Edits to a nanobody directed at the bacterial endoribonuclease YbeY

Target, YbeY: MITVKKLAKTPLPAIPLQPIAEAVFGSNYELSLVICGDKLSRQLNRAWRGKDRPANVLSFPLDKTMGEIFINARRIKSEAKKLNQTARARYLHLFIHGLLHLKGLDHGSRMDKQEQQLLAKWSNEKYHYRTRYRDGGDSRSRR

Starting nanobody, numbered sequentially along its chain: QVQLVESGGGLVQPGRSLRLSCAASGYDIEYFYMAWYRQAPGKQRELVASIRLVGSPKYADSVKGRFTISRDNGKNTVYLQMNSLKPEDTAVYYCNVIRLRYWGQGTQVTVSS

Predicted structure:
Amino acid sequence: MITVKKLAKTPLPAIPLQPIAEAVFGSNYELSLVICGDKLSRQLNRAWRGKDRPANVLSFPLDKTMGEIFINARRIKSEAKKLNQTARARYLHLFIHGLLHLKGLDHGSRMDKQEQQLLAKWSNEKYHYRTRYRDGGDSRSRR
Amino acid sequence: QVQLVESGGGLVQPGRSLRLSCAASGYDIEYFYMAWYRQAPGKQRELVASIRLVGSPKYADSVKGRFTISRDNGKNTVYLQMNSLKPEDTAVYYCNVIRLRYWGQGTQVTVSS
């Protein structure tokens, strides 16, 4: 189950949050997603990592069945522009990255592989368009 | 850094009540996952109650219906209201921000006839 709290006013595109979280953790995981800006992200990053700067995503496993992800909407917008990506693609990437950190994966080839598999499964936005599966969405059901 | 100061402990008879306070400084507790833990002599520290930015508070089974966690964002303070106290509730009680590993001295609660 996912609970979303949006503290930032920056609009974000929709992504299939619950199906993705269920794909990573199953149905018995309690996930909180907080959409924030630079101020809260900096406070969290300073408190937990000793870094006095905003982050793009921060993940906090709370126990074996519960975790929190903080995503900085301002960083989604700026990073999407720099990387020549849509905001949706960047948001999806950061969400998946945050989930894998909650699951205990560290940066490396194992995380990169799982990240790319999840991105491939859930990134075909133009094939879901309006929108439905065209070429490989097996659990994605969107309109 | 976050500073957390626990208070309100004491010696009480079974069936009585206490209210613990956790005053925080350095960060706005509204946005943090706050919790009370306790550690009885010879036992491991256990989660008692937690309060999140969203969602309902959570409680250990041993305290459900007797204890209530709350917060006052204006005072940057988290509370634990402990009703119908039992000798088994005797412990040092700690307030903590989830994931922060610094622990203060806590506040002693002793329930004894």
């Amino acid at each position: 189950m996912i609970t979303v709290k949006k503290l930032a006013k920056t609009p974000l595109p929709a992504i299939p949050l619950q199906p993705i979280a269920e794909a990573v953790f199953g149905s018995n995981y309690e996930l909180s997603l907080v959409i924030c800006g630079d101020k809260l992200s900096r406070q969290l990053n300073r408190a937990w990592r000793g870094k006095d700067r905003p982050a793009n995503v921060l993940s906090f496993p709370l126990d074996k069945t519960m975790g929190e992800i903080f995503i900085n909407a301002r960083r989604i917008k700026s990073e999407a522009k720099k990387l020549n990506q849509t905001a949706r693609a960047r948001y999806l990437h950061l969400f998946i990255h945050g989930l894998l950190h909650l699951k205990g994966l560290d940066h490396g080839s194992r995380m990169d592989k799982q990240e790319q598999q999840l991105l491939a499964k859930w990134s075909n936005e133009k094939y879901h368009y309006r929108t439905r599966y065209r070429d490989g969405g097996d659990s994605r059901s969107r309109r | 850094q976050v500073q957390l100061v626990e208070s309100g402990g004491g010696l009480v008879q079974p069936g009585r009540s206490l209210r613990l306070s956790c005053a925080a400084s350095g960060y706005d507790i509204e946005y943090f996952y706050m919790a009370w833990y306790r550690q009885a002599p010879g036992k491991q520290r256990e989660l008692v109650a937690s309060i999140r930015l969203v969602g309902s508070p959570k409680y250990a089974d041993s305290v459900k219906g007797r204890f209530t966690i709350s917060r006052d964002n204006g005072k940057n303070t988290v509370y634990l209201q402990m009703n119908s106290l039992k000798p088994e509730d005797t412990a040092v009680y700690y307030c903590n921000v989830i994931r922060l590993r610094y622990w203060g001295q806590g506040t002693q609660v002793t329930v004894s006839s």

The structures and binding effects described here were all predicted by computation, not measured.

Trial 1. F32L/R99S/L100G changed one residue in the binder's CDR1 and two in CDR3. The starting design, which served as the baseline, could not be placed reliably on YbeY, so the old residues had no assignable contacts. The predicted interaction suffered. The variant had no reliable placement either, leaving no structural explanation.

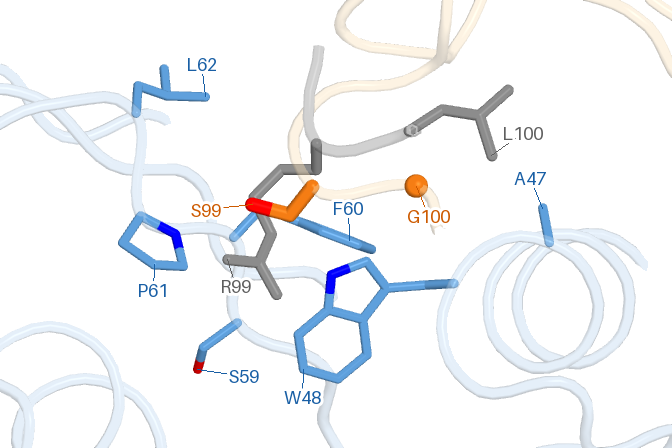
R99S and L100G are shown with target A47, W48 and S59 to L62, with old side chains gray, new ones orange and target residues blue. Each close-up shows one of several predicted models, with close polar atoms joined by dashes; the text follows the consensus of the predictions, so the two can differ.

Trial 2. Y27R/I98K/R99N again altered CDR1 and CDR3 residues with no known partners. Predicted binding persisted essentially unchanged, and the baseline stayed. Binder K98 hydrogen-bonded to the backbone of target L62, and N99 grazed target W48 and L62. Binder R27, however, lay near target R46, and repulsion between those positive charges may have offset any gain.

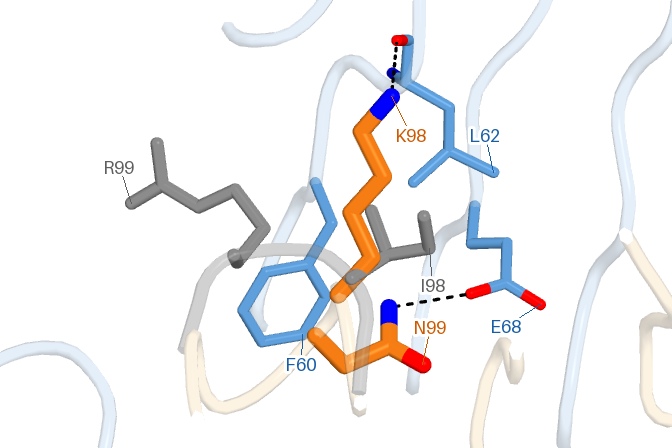
R99N and I98K are shown with target F60, L62 and E68, the old binder laid onto the new pose.

Trial 3. Y27D/F32P/I98T replaced three largely hydrophobic residues in the same loops, still without defined contacts. The variant looked like a worse binder than the baseline in the prediction. No dependable pose emerged, so the loss could not be traced to any one edit.

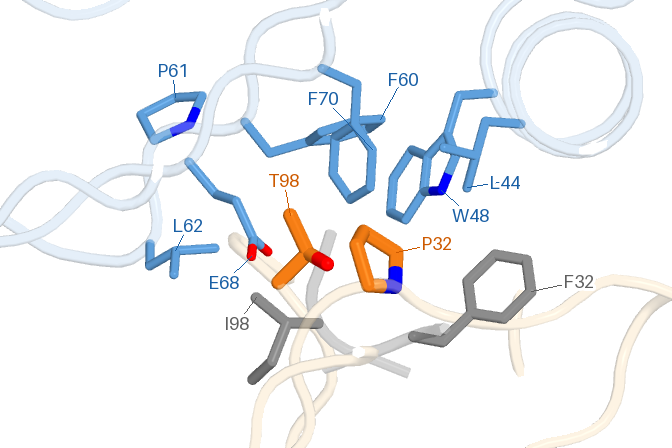
F32P and I98T are shown with target L44, W48, F60, L62 and nearby residues.

Trial 4. D28N/Y31N/R52I changed two CDR1 residues and one in CDR2, whose partners were likewise unknown. Predicted affinity was compromised. The binder's position remained uncertain, and there were no contacts to interpret.

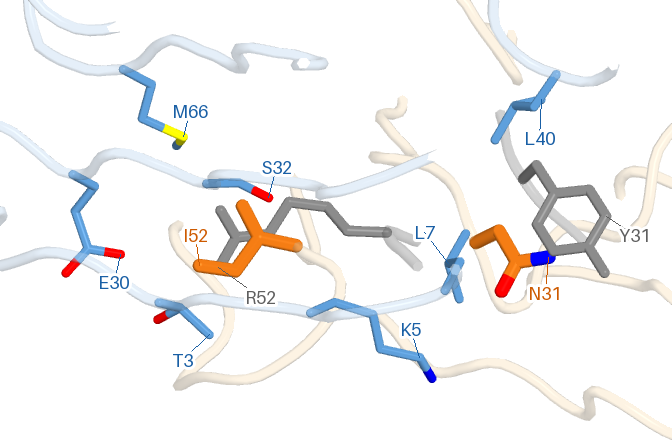
Y31N and R52I are shown with target K5, L7, E30, L40 and nearby residues.

Trial 5. I98L exchanged a CDR3 isoleucine, with no established contacts, for its isomer. The variant was predicted to outperform the baseline and took its place. The binder now had a credible pose, with L98 against target L44, on a helix, and F60, on a strand. Moving the branch one carbon away from the backbone probably let the side chain fit this hydrophobic surface better.

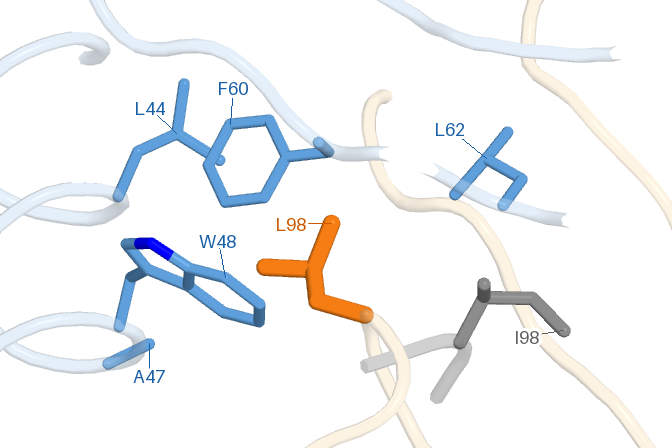
I98L is shown with target L44, A47, W48, F60 and L62.

Trial 6. Y31Q/Y33W changed two CDR1 tyrosines: Y31 had rested on target L7 and L40, and Y33 on target L62. The modelled interaction suffered badly, and the pose was no longer reliable. Glutamine would cover those leucines poorly, and tryptophan might have crowded its site, but the two effects could not be separated.

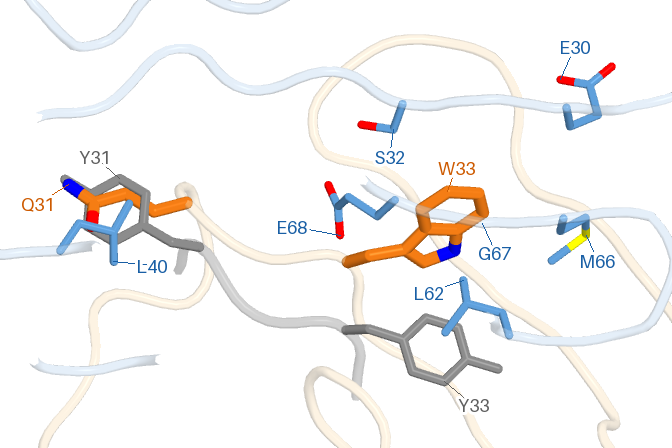
Y33W and Y31Q are shown with target E30, L40, L62, M66 and nearby residues.

Trial 7. F32W enlarged the CDR1 ring that lay against Q43 and L44 on the target helix. Binding was predicted to deteriorate. W32 kept target L44 but traded Q43 for A47, while binder L98 lost its own contact with L44. The larger ring probably disturbed the way the two loops shared the helix surface.

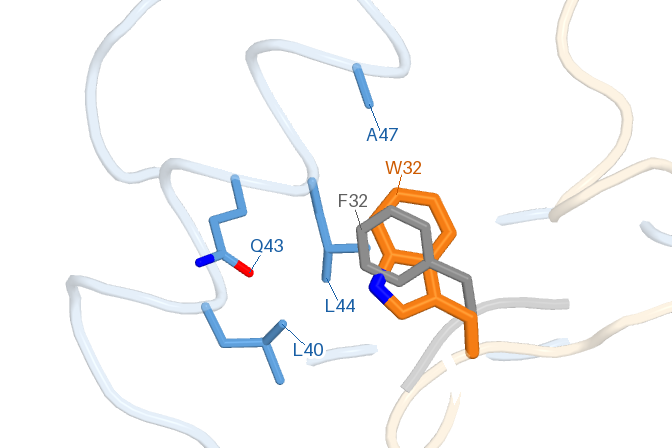
F32W is shown with target L40, Q43, L44 and A47.

Trial 8. L53I/R99S/L100P involved CDR2 and CDR3. Binder L53 had touched target V34, R99 had lain against target L62 and hydrogen-bonded to its backbone, and L100 had covered target A47 and W48. The model made this a worse binder than the baseline. I53 met target F70 instead, S99 touched W48 and bonded to it through the backbone, and P100 kept the leucine's partners. Losing the hold on L62 was one plausible cost.

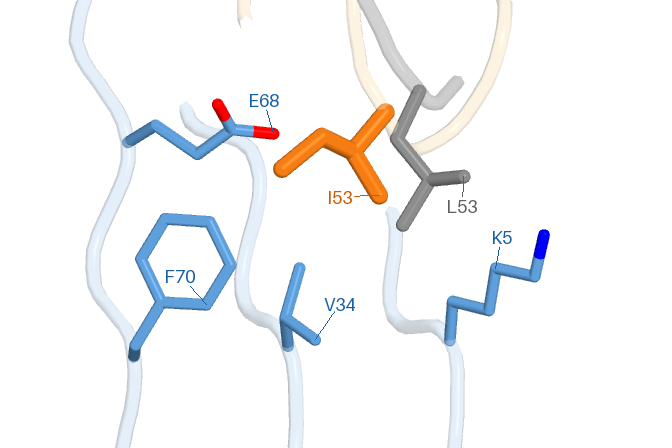
L53I is shown with target K5, V34, E68 and F70.

Trial 9. R99P changed only the CDR3 arginine that packed against and hydrogen-bonded to target L62. Expected affinity fell. P99 sat on target W48 and F60, and binder L98 moved from target L44 to L62. Binder Y27 lost target A47, and R52 lost L62. Proline cannot donate a hydrogen bond and restricts the backbone, so the new packing probably failed to repay the lost bond and the rearrangement.

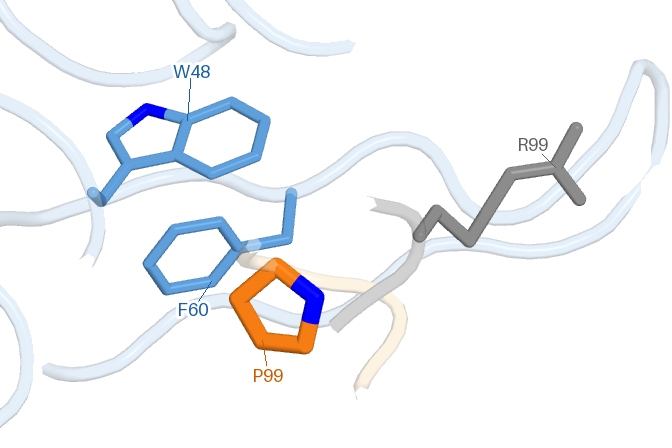
R99P is shown with target W48 and F60, the old binder laid onto the new pose.

Trial 10. Y33R/V54F/R99D changed a residue in each CDR. Binder Y33 and R99 had both engaged target L62, while V54 had sat against target T3, K5 and S32. The variant was predicted to underperform the baseline by a wide margin and could not be placed with confidence. Both L62 contacts had been altered and a bulky ring added in CDR2, any of which might have been responsible.

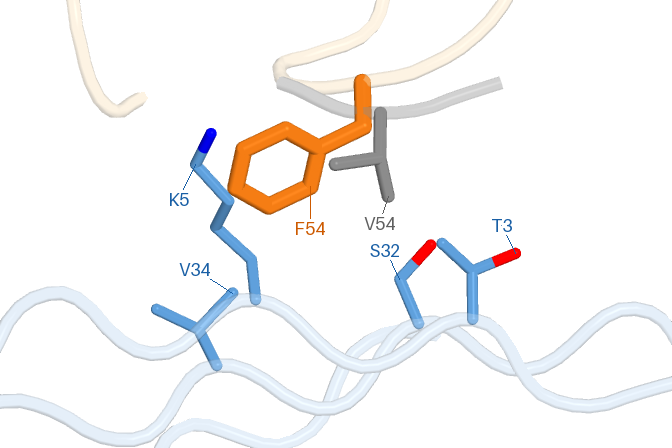
V54F is shown with target T3, K5, S32 and V34.

Trial 11. R99N/L100G/R101N rewrote a stretch of CDR3 in which R99 had held target L62, L100 had covered target A47 and W48, and R101 had no persistent partner. The computed interaction weakened. N99 only brushed target P61 and L62, and neither G100 nor N101 made lasting contact. Binder L98 and Y102 picked up W48 and A47, respectively, but L98 lost target L44 and R52 lost L62. The smaller side chains apparently gave up more than their neighbors recovered.

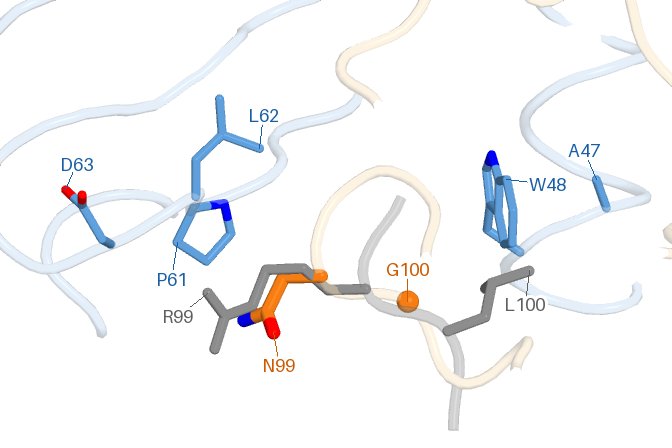
R99N and L100G are shown with target A47, W48, P61, L62 and D63.

Trial 12. Y33A/K58H/L98F again spanned all three CDRs. Binder Y33 had touched target L62, K58 had formed a salt bridge with target E30 and leaned on M66, and L98 had contacted target L44 and F60. Predicted binding deteriorated. In a shifted pose, A33 still met L62, H58 kept only M66, and F98 lay on target F60, L62 and E68. Binder R99 also lost its bond to the L62 backbone. The missing polar links may have mattered, so this was no clean test of an aromatic at 98.

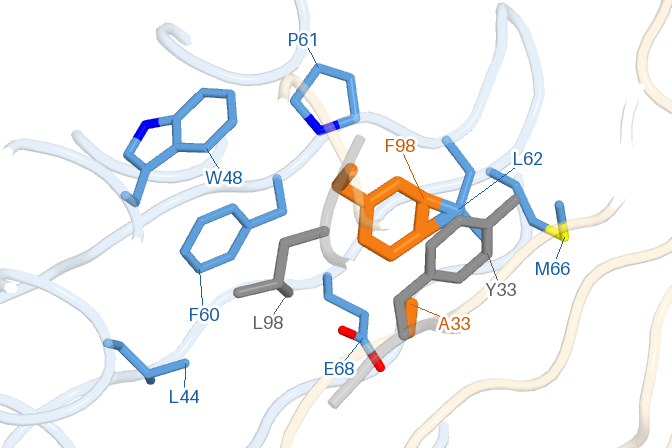
L98F and Y33A are shown with target L44, F60, L62, E68 and nearby residues.

Trial 13. D28S/Y31D changed CDR1, where D28 had skimmed target Q43 and Y31 had covered target L7 and L40. The variant looked like a far worse binder in the prediction, with no trustworthy pose. A carboxylate is costly to bury against leucines, and together with trial 6 this suggested that position 31 needed a nonpolar face, although neither trial changed it alone.

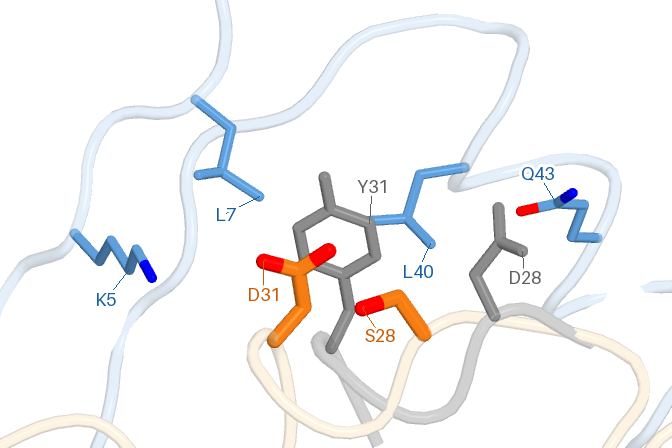
Y31D and D28S are shown with target K5, L7, L40 and Q43.

Trial 14. S50I replaced a small CDR2 residue that made only glancing contact with target M66. Modelled affinity declined. I50 hardly touched M66 either, but the pose shifted. Binder F32 and V97 gained target W48, L98 left target L44 and F60 for L62, and Y27 lost target A47. The added bulk seemed to displace useful packing while supplying little of its own.

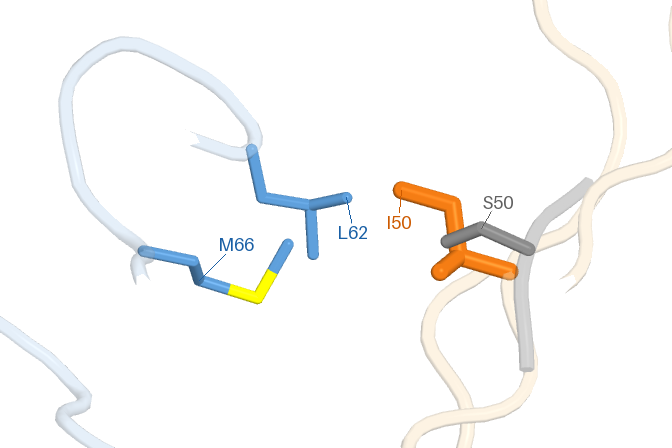
S50I is shown with target L62 and M66.

Trial 15. L98Y/R99Q changed the CDR3 pair in which L98 had contacted target L44 and F60 and R99 had held target L62. The variant was predicted to outperform the baseline and was carried forward. The pose shifted, and the two positions roughly exchanged roles. Y98 spread over target W48, F60, P61 and L62 and hydrogen-bonded to the P61 backbone, while Q99 took over L44 and F60 and bonded to target E68. Binder R101 gained W48, and K58 switched its salt bridge from target E30 to D63. The pair probably suited a hydrophobic patch edged with polar groups, though neither edit was tested alone.

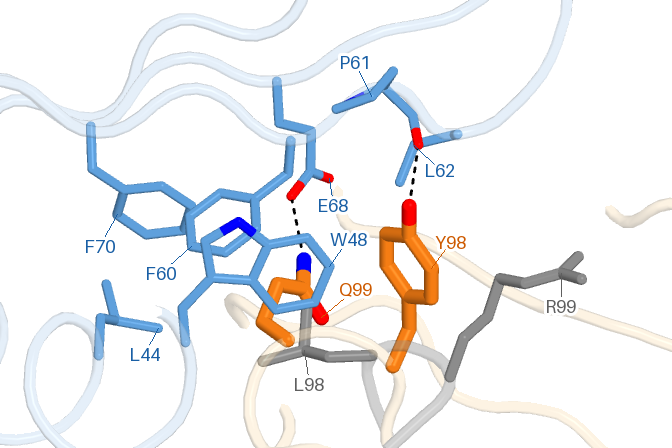
R99Q and L98Y are shown with target L44, W48, F60, P61, E68 and nearby residues, the old binder laid onto the new pose.

Trial 16. Y98L/Q99P/R101A altered the CDR3 residues that together covered target L44, W48 and F60 to L62, with hydrogen bonds to P61 and E68. The predicted interaction suffered severely, and no convincing pose remained. Losing the ring and both bonding side chains was a likely cause. The variant differed from that of trial 9, which kept a pose, only by R101A, hinting that the arginine also helped in this setting.

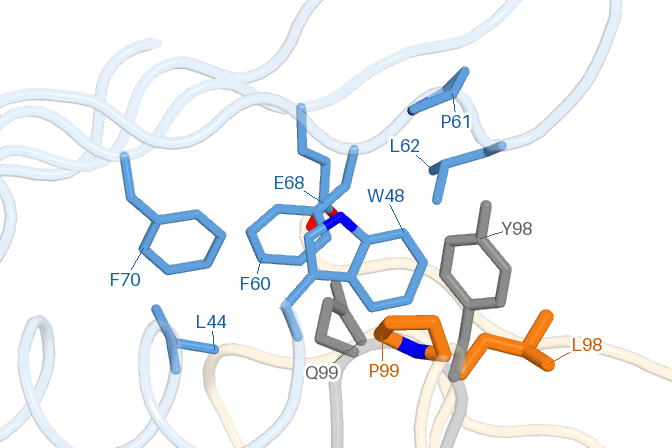
Q99P and Y98L are shown with target L44, W48, F60, P61, E68 and nearby residues, the variant laid onto the earlier design's pose.

Trial 17. Y31L/Q99H/L100M changed CDR1 and CDR3. Binder Y31 now lay on target K5 and L7, Q99 on target L44 and F60 with its bond to E68, and L100 on target Q43 and A47. Predicted binding deteriorated sharply. L31 kept only L7, H99 retained the glutamine's contacts and added target F70, and M100 met L44 and A47. Removing the ring at 31 may have hurt, but these modest contact changes did not explain so large a drop.

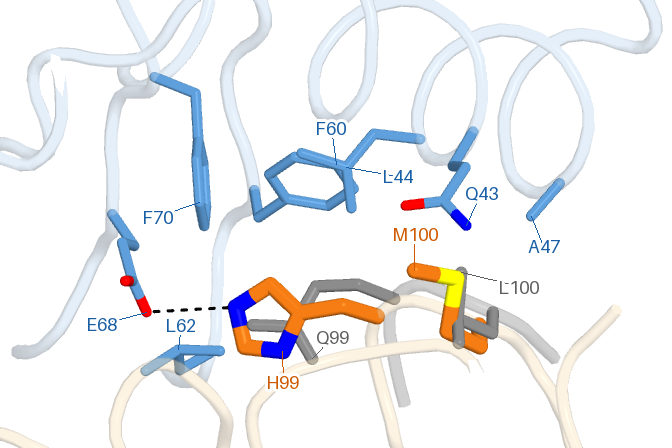
Q99H and L100M are shown with target L44, A47, F60, E68, F70 and nearby residues.

Trial 18. G26N/Y31F/L100F changed the same two loops. Binder G26 had made a backbone hydrogen bond to target Q43, Y31 had rested on target K5 and L7, and L100 on Q43 and A47. The model made this a far better binder, and it became the baseline. The N26 backbone bonded to target R46, while that of binder D28 took up Q43. F31 lay on target L7 and L40, and F100 on A47. Binder F32 traded L40 for A47 and Y33 gained target M66, although Y98 no longer packed against target P61, nor Q99 against L44. A ring without a hydroxyl may have suited the leucines better, but the gain belonged to the three edits together.

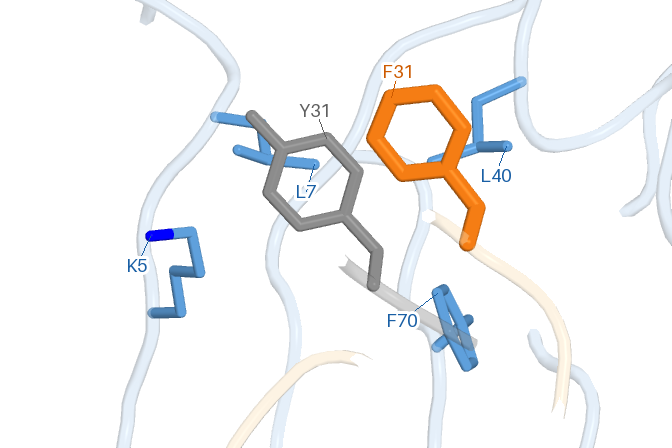
Y31F is shown with target K5, L7, L40 and F70.

The best design was that of trial 18, carrying G26N/Y31F/I98Y/R99Q/L100F relative to the start. It had a confidently modelled interface and was predicted to bind far better than the starting nanobody.

Final sequence: QVQLVESGGGLVQPGRSLRLSCAASNYDIEFFYMAWYRQAPGKQRELVASIRLVGSPKYADSVKGRFTISRDNGKNTVYLQMNSLKPEDTAVYYCNVYQFRYWGQGTQVTVSS

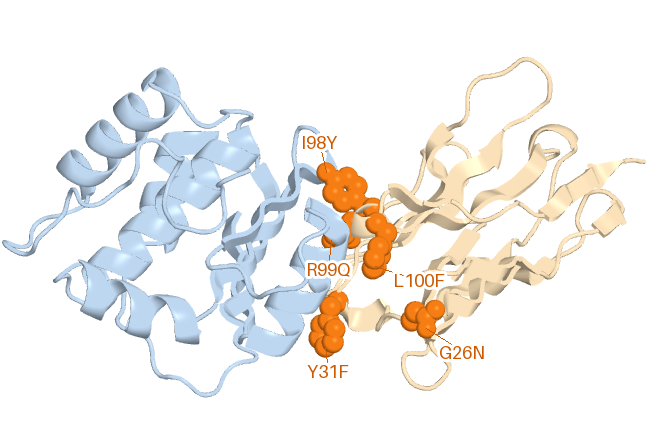
The whole final complex is shown with the target pale blue, the binder pale orange and the side chains that differ from the start as orange spheres.

The predictions favored a binder that covered the hydrophobic surface shared by YbeY's helix and neighboring strands, largely with aromatic rings. In CDR1, that meant F31 on target L7 and L40, F32 on target Q43, L44 and A47, and Y33 on target L62 and M66. The backbone at binder positions 26 and 28 added hydrogen bonds to target R46 and Q43.

In CDR3, they favored Y98, which packed on target W48, F60 and L62 while bonding to the P61 backbone, paired with Q99 against W48 and F60. Binder F100 covered target A47, and R101 lay on W48 and bonded to its backbone. CDR2 kept its original residues, with the aliphatic L53 and V54 on the target strands around K5, S32, V34 and F70, and the positively charged R52 and K58 forming salt bridges with target E30.

The clearest things to avoid, each predicted to weaken binding as a single edit, were tryptophan at binder position 32, isoleucine at 50 and proline at 99. Designs with a non-aromatic residue at 31, glycine at 100 or a replacement in CDR2 also fared worse, though nearly always alongside other edits, so those cautions were less certain.